Side-chain swaps in a minibinder against 7,8-dihydroneopterin aldolase

Target, bacterial 7,8-dihydroneopterin aldolase: MAQDSVRLNDIVLFAHLGVSPAEREVGQRIHLDLEVSASLEKASQTDALGDTVNYEAIYRTVESVVEVSRHKLLETLAGDLIRQILKDYPVDAVRVRIRKPNVPFAGSLASAEVELARTR

Starting binder: SNEEEKARETARNLRLRKKYQKKLKKLQAMKAKGEGDKADVQRKIDYTKSLIKMINDTLEDLA

Structure prediction before any mutation:
């Protein structure tokens, strides 16, 4: 019904991602936006930390998943993040955007971005 | 420690930069000599430059 959300915007992490082994070896900063959907009505009334989404814990989960990831595709990392968050947290939906500021071709753009979303 | 990890990552990135700068020089020499497929050599040059940029961005963040 009402789909309240918590957003962690512009999470900056170092990731060893890329199609080629050289790109994965070198690594790069990536930027992530995370949106989780869950009711916040109870927390808005009780002012109790136990009634809201634990976004610090979610942030640490994101850190852990990215730290060990050696995927070729941003889509795969986004999928792993969504699966882990839906597994570990009582949220209704997850949306992830990942921006890669370096592209392996001659081009002029600020970043390449993928977005994945899943409803429980 | 945080400073030890920063020093280790700086050293790693300096080694990587030297590695790919050497590779870039070799590719640029190939281009100058007209060796190999022209488009393929240029693609490898562009890609190697992008790796060096990634390394330089990391070194800047560590500074």
């Amino acid at each position: 019904m009402a789909q309240d959300s918590v957003r962690l915007n512009d999470i900056v992490l170092f990731a060893h991602l890329g199609v080629s082994p050289a790109e994965r070896e070198v690594g790069q900063r990536i930027h992530l936006d995370l949106e989780v959907s869950a009711s916040l009505e109870k927390a808005s009334q009780t002012d109790a930390l136990g009634d809201t989404v634990n976004y610090e814990a979610i942030y640490r989960t994101v850190e852990s998943v990215v730290e060990v990831s050696r995927h070729k595709l941003l889509e795969t990392l986004a999928g792993d993040l969504i699966r882990q968050i839906l597994k570990d947290y009582p949220v209704d939906a997850v949306r992830v955007r990942i921006r890669k500021p370096n592209v392996p071709f001659a081009g002029s753009l600020a970043s390449a971005e993928v977005e994945l979303a899943r409803t429980r | 420690s945080n400073e030890e990890e920063k020093a280790r990552e700086t050293a790693r990135n300096l080694r990587l930069r030297k590695k790919y700068q050497k590779k870039l020089k070799k590719l640029q020499a190939m281009k100058a000599k007209g060796e190999g497929d022209k488009a393929d050599v240029q693609r490898k040059i562009d890609y190697t430059k992008s790796l060096i940029k990634m390394i330089n961005d990391t070194l800047e963040d560590l500074a």

None of these binders was made or assayed, so every structure and binding effect described is a prediction.

The first candidate carried Leu16Phe in the binder's first helix, and predicted affinity was about the same. Leucine had rested against target Glu25, and phenylalanine also reached Val26. That gain may have been offset nearby, where binder Lys19 lost its salt bridge to Glu25 and binder Arg12 its hydrogen bond to the Val26 backbone. Leu16 stayed.

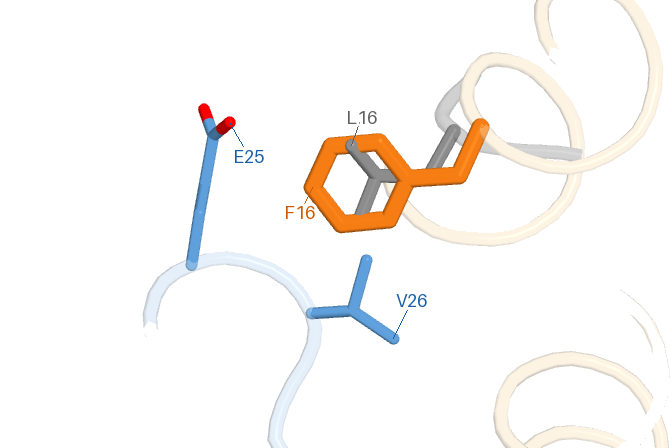
Leu16Phe beside target Glu25 and Val26, with the old side chain in gray, the new one in orange and target residues in blue. Dashes in these pictures mark polar contacts in a single prediction; the text follows the consensus of the predictions, so the two can differ.

Met54Leu, in the second helix, left predicted affinity essentially unchanged. Methionine had lain against target Glu23, Val26, Gln28 and Asn102, and leucine kept all but Glu23. Either flexible or branched hydrophobic bulk seemed acceptable here. The swap was not adopted.

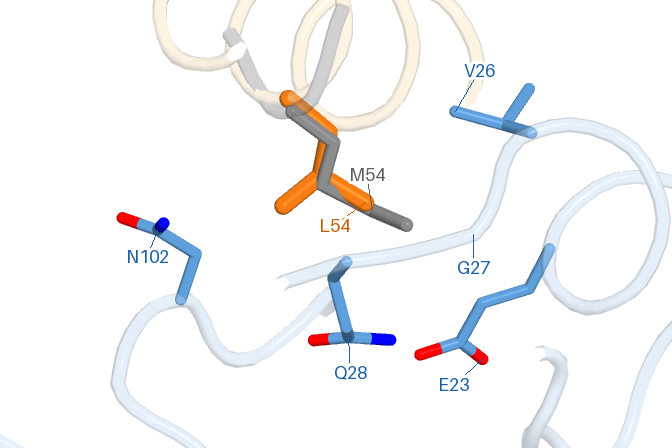
Met54Leu among target Glu23, Val26, Gln28 and Asn102.

With Ser50Tyr, also in the second helix, predicted affinity was higher. Serine had only grazed the target loop at Val103 and Pro104. Tyrosine lay against both, reached Asn102 and Glu23, and hydrogen-bonded to Glu23. Its ring probably filled space that serine left empty, with the hydroxyl well suited to a carboxylate partner. This became the best design so far.

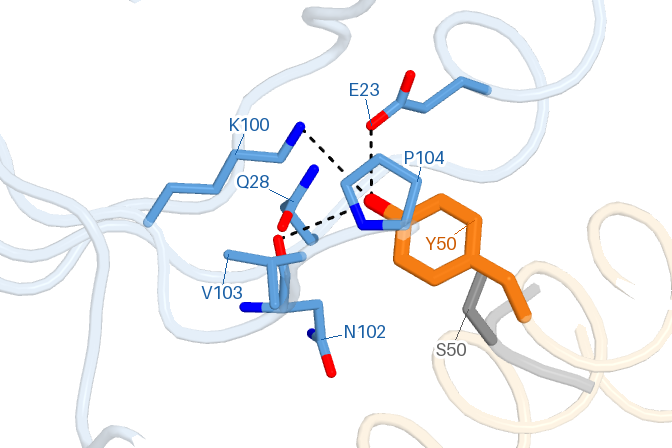
Ser50Tyr with target Glu23, Asn102, Val103 and Pro104.

Leu16Gln lowered predicted affinity and was dropped. Glutamine touched target Val26 instead of Glu25, and Glu25 lost both its salt bridge to binder Lys19 and its hydrogen bond to binder Tyr20. Since phenylalanine had been tolerated despite losing the same salt bridge, the reduced hydrophobic surface may have mattered more.

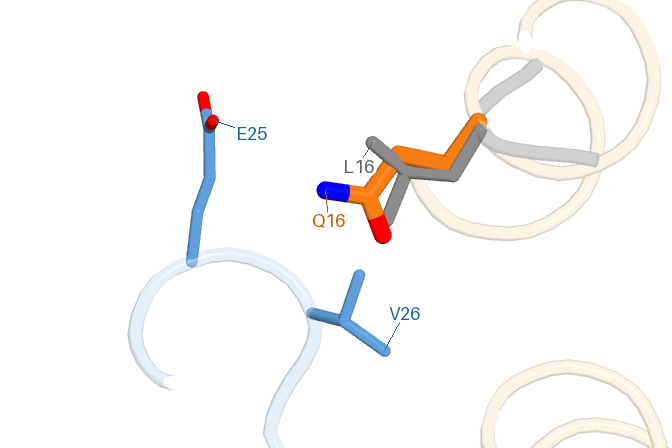
Leu16Gln next to target Glu25 and Val26.

The next candidate combined Met54Leu/Asp61Glu, and its predicted affinity was higher. Leu54 again met target Val26, Gln28 and Asn102, while Glu61, near the end of the second helix, preserved aspartate's salt bridge to target Arg29. Binder Asp57 gained a hydrogen bond to Asn102, but it had also done so with Met54Leu alone, before Tyr50 was present. The contacts did not explain the gain or single out either swap. Both were carried forward.

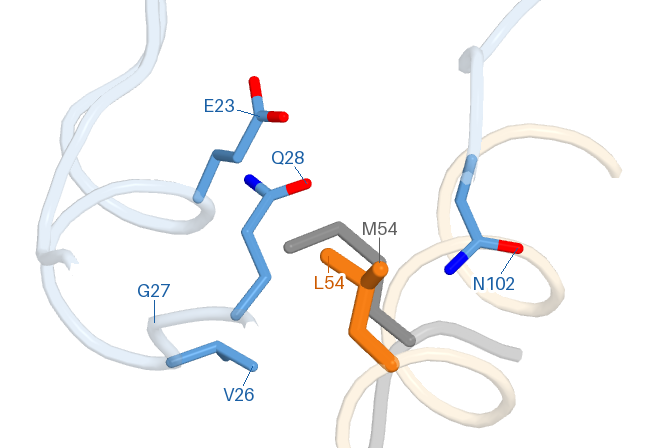
Met54Leu with target Glu23, Val26, Gln28 and Asn102.

For Lys19Leu/Leu54Asn, predicted affinity was far lower. No reliable binding arrangement emerged, so new contacts could not be assigned. The pair removed the positive charge facing target Glu25 and put a small polar group where leucine had covered target Val26. Either could have contributed, and neither was kept.

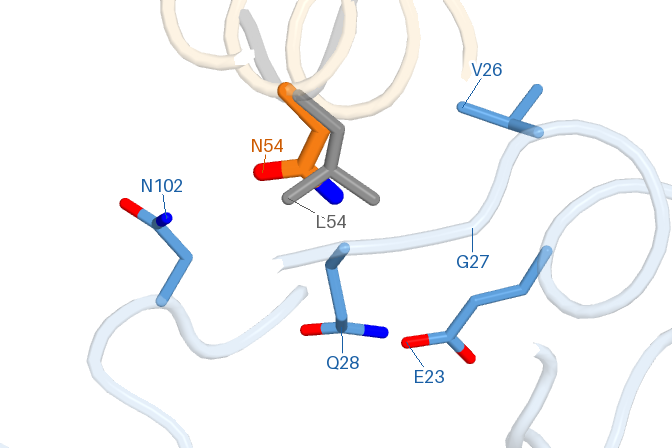
Leu54Asn near target Val26, Gln28 and Asn102, with the variant laid onto the earlier design's pose.

Lys19Arg made no appreciable difference to predicted affinity. Arginine formed the same salt bridge to target Glu25 as lysine, suggesting that either long, positive side chain could serve. The best design so far retained lysine.

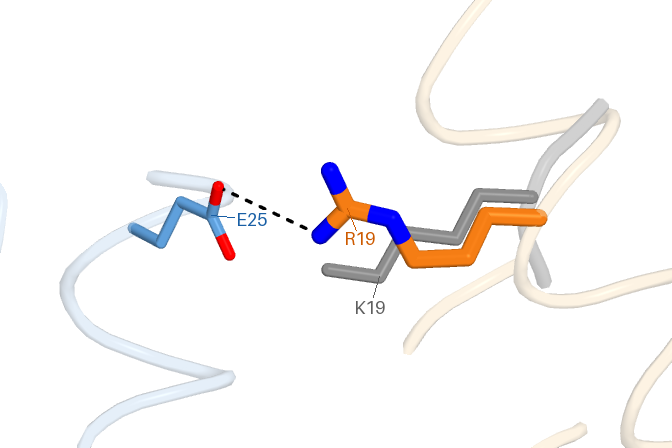
Lys19Arg opposite target Glu25.

Predicted affinity was lower with Leu16Met/Tyr50Phe. Methionine touched target Glu25 and Val26, and binder Lys19 lost its salt bridge. Phenylalanine preserved the ring's contacts with the target but, lacking a hydroxyl, could not hydrogen-bond to Glu23. That missing bond was a plausible cause, although its effect could not be separated from that of Met16. Both swaps were discarded.

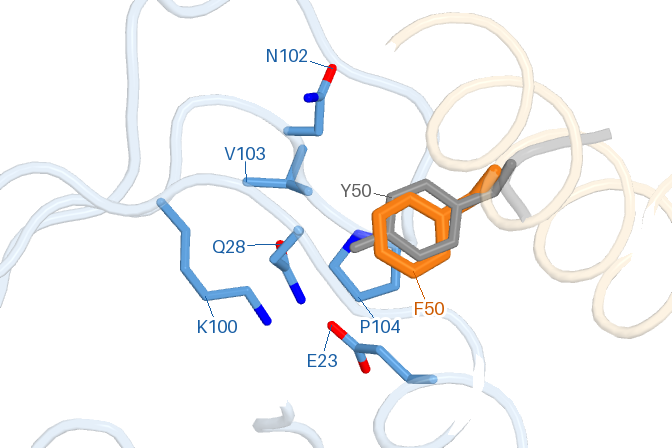
Tyr50Phe with target Glu23, Asn102, Val103 and Pro104.

Ile55Val/Glu61Gln held predicted affinity about level. The smaller valine still reached target Val26, and glutamine stayed against target Arg29 without the salt bridge. Binder Tyr20 gained contact with Val26, and binder Tyr50 a hydrogen bond to the Asn102 backbone. A negative charge at position 61 therefore looked dispensable, unless these other changes compensated. The pair was not adopted.

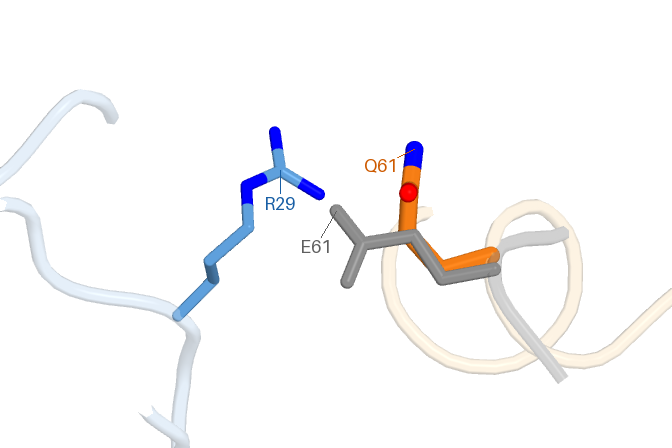
Glu61Gln beside target Arg29.

Arg12Lys, in the first helix, gave lower predicted affinity. Arginine had hydrogen-bonded to the backbone of target Glu25 and Val26, whereas lysine merely brushed His16 and Glu25. With the charge conserved, the likely difference was arginine's longer reach and its broad guanidinium group, which can donate to neighboring backbone carbonyls at once. Arg12 stayed.

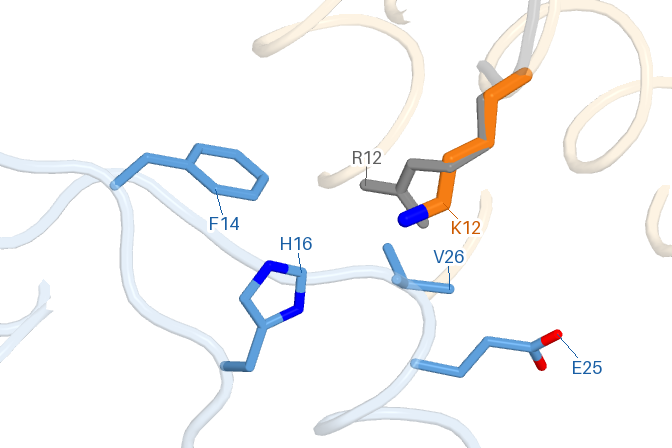
Arg12Lys near target His16, Glu25 and Val26.

Asn13Gln raised predicted affinity. Asparagine had made no lasting contact with the target, while glutamine hydrogen-bonded to the backbone of target Val26. The extra methylene apparently brought the same amide group within reach. This candidate became the best design so far.

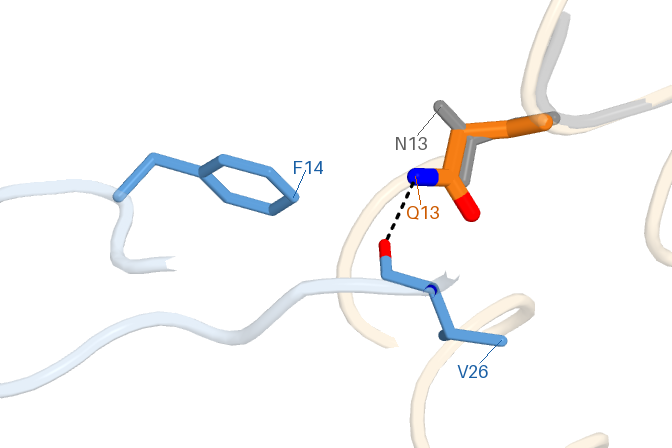
Asn13Gln near target Phe14 and Val26.

When Arg12Lys/Lys53Glu was tried, predicted affinity was lower. Lys12 again failed to replace arginine's backbone bonds. In the second helix, Lys53 had hydrogen-bonded to target Asn102, which glutamate only skimmed. Because Arg12Lys had already been unfavorable alone, this said little about position 53. Neither swap was retained.

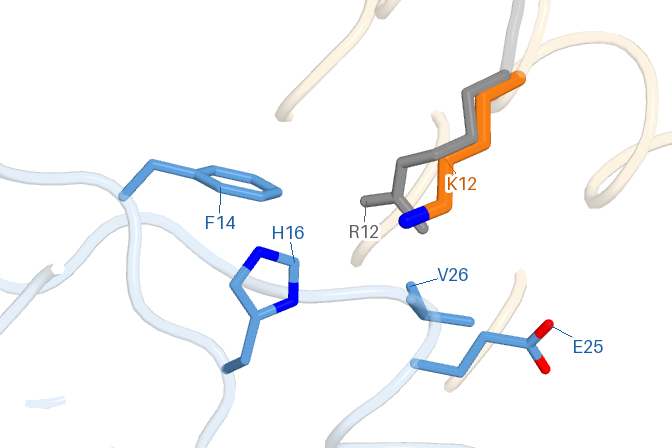
Arg12Lys with target His16, Glu25 and Val26.

Glu9Tyr/Arg12Met also lowered predicted affinity and was set aside. Glu9 had been in marginal contact with target Phe14, and neither new residue engaged the target consistently. Methionine cannot donate the hydrogen bonds arginine had made, so the result fitted the lysine candidates, though a cost from Tyr9 could not be excluded.

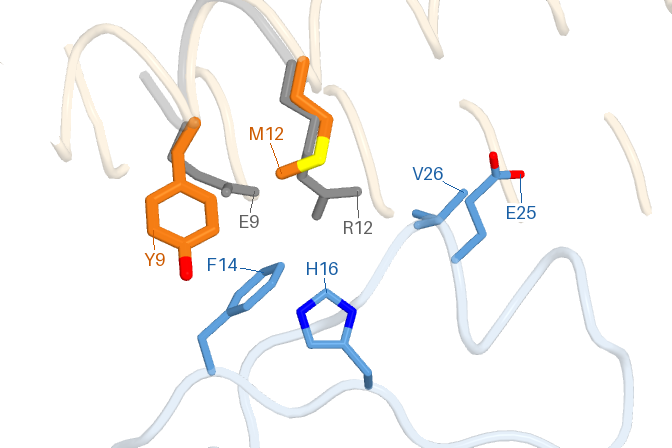
Glu9Tyr/Arg12Met near target Phe14, His16, Glu25 and Val26.

The candidate with Lys19Arg/Glu61Trp had higher predicted affinity. Arg19 maintained the salt bridge to target Glu25. Tryptophan gave up glutamate's salt bridge and spread across target Val12, Leu13, Phe14 and Arg29, all on strands, while binder Asp57 took up the pairing with Arg29. Binder Glu9 settled against Phe14, binder Lys53 moved its hydrogen bond from Asn102 to the Val103 backbone, and binder Tyr47 lost contact with Pro104. Since Lys19Arg alone had been neutral in an earlier design, the indole's coverage of this largely nonpolar patch was the likelier cause. Both swaps entered the best design so far.

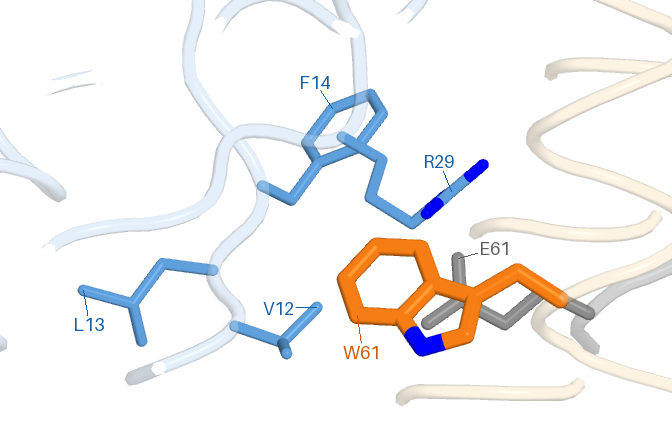
Glu61Trp with target Val12, Leu13, Phe14 and Arg29.

Leu54Gln left predicted affinity far lower. In the best design so far, leucine sat among target Glu23, Val26, Gln28 and Asn102. Glutamine hydrogen-bonded to Gln28 and Asn102 but no longer touched Glu23 or Val26. Binder Tyr50 and Lys53 lost their bonds to the target loop's backbone, and binder Asp57 its salt bridge. Despite its polar neighbors, this site appeared to need a hydrophobic side chain, so leucine stayed.

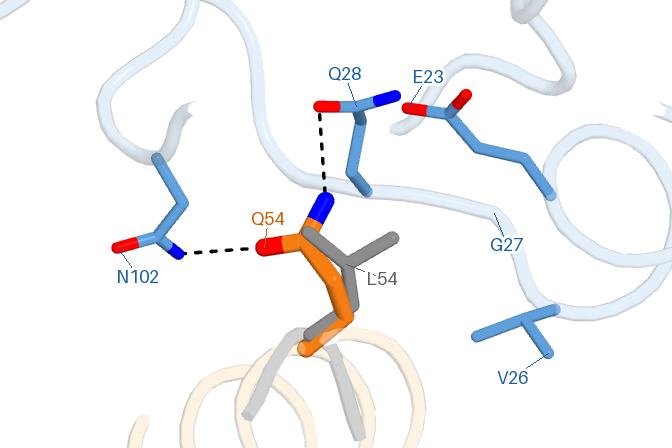
Leu54Gln among target Glu23, Val26, Gln28 and Asn102.

Predicted affinity fell steeply with Tyr20Arg/Leu54Asn. Tyr20, in the first helix, had by now been only lightly touching target Ala22, Glu25 and Val26, and arginine just grazed Ala22. Asn54 met Gln28 and hydrogen-bonded to Asn102 but left Val26 and Glu23, and binder Arg12, Lys53 and Asp57 each lost a polar contact. The resemblance to Leu54Gln pointed toward position 54, without clearing Arg20. The pair was dropped.

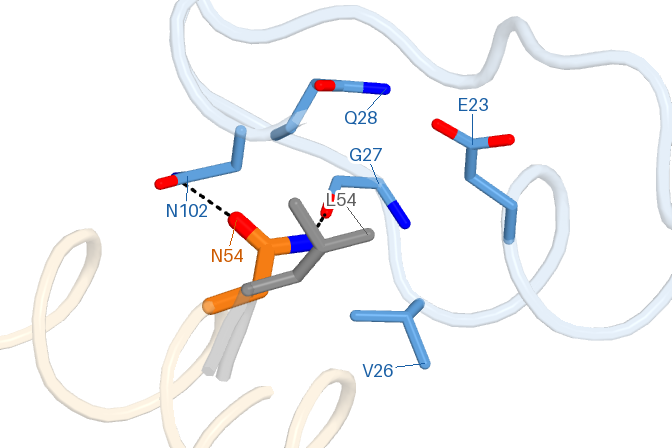
Leu54Asn with target Glu23, Val26, Gln28 and Asn102.

Tyr50Thr/Leu54Tyr resulted in much lower predicted affinity. The binder shifted on the target, and neither new residue held a stable contact. Gone were Leu54's packing and Tyr50's hydrogen bonds to target Glu23, Lys100 and the Asn102 backbone. Threonine was probably too short and tyrosine may have been too bulky for the leucine site, but their effects were not separated. Neither was kept.

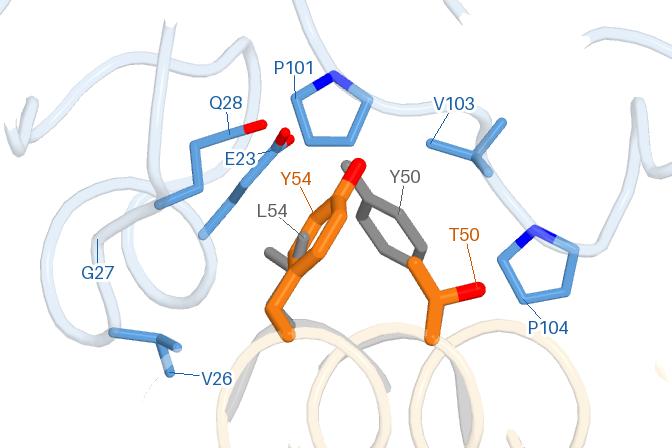
Tyr50Thr/Leu54Tyr near target Glu23, Val26, Gln28, Val103 and Pro104.

The best design overall was the candidate that added Lys19Arg/Glu61Trp. Relative to the start it carried Asn13Gln/Lys19Arg/Ser50Tyr/Met54Leu/Asp61Trp, its predicted affinity was far higher, and its interface was modelled with confidence.

Final binder: SNEEEKARETARQLRLRKRYQKKLKKLQAMKAKGEGDKADVQRKIDYTKYLIKLINDTLEWLA

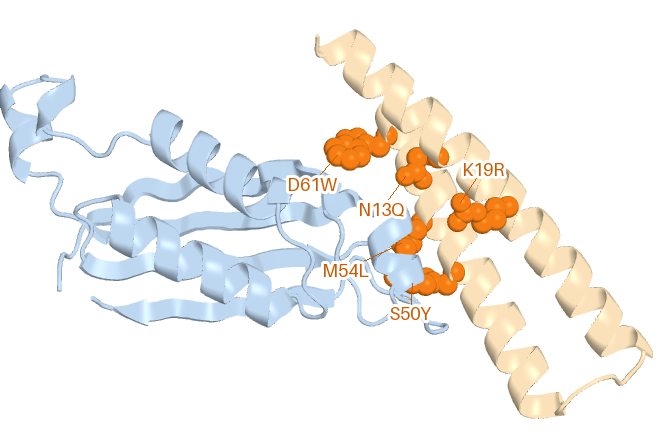
The whole final complex, with the target in pale blue, the binder in pale orange and side chains that differ from the start as orange spheres.

For this target, the predictions favored a second helix with hydrophobic side chains at binder positions 50, 54 and 61. Position 50 did best with tyrosine, its ring against the target's Asn102 to Pro104 loop and its hydroxyl available to Glu23. Position 54 suited leucine or methionine beside target Val26. At position 61, tryptophan covering target Val12, Leu13 and Phe14 appeared preferable to an acid, with binder Asp57 pairing with target Arg29.

On the first helix, the predictions favored long hydrogen-bond donors aimed at the backbone around target Glu25 and Val26, namely arginine at position 12 and glutamine at 13. Leucine or phenylalanine served at 16, and lysine or arginine at 19 supplied a partner for Glu25. They argued against replacing Arg12, even with lysine, against glutamine at 16, and probably against losing the Tyr50 hydroxyl. Above all, they disfavored a polar amide at position 54, where new hydrogen bonds did not make up for the lost hydrophobic contact.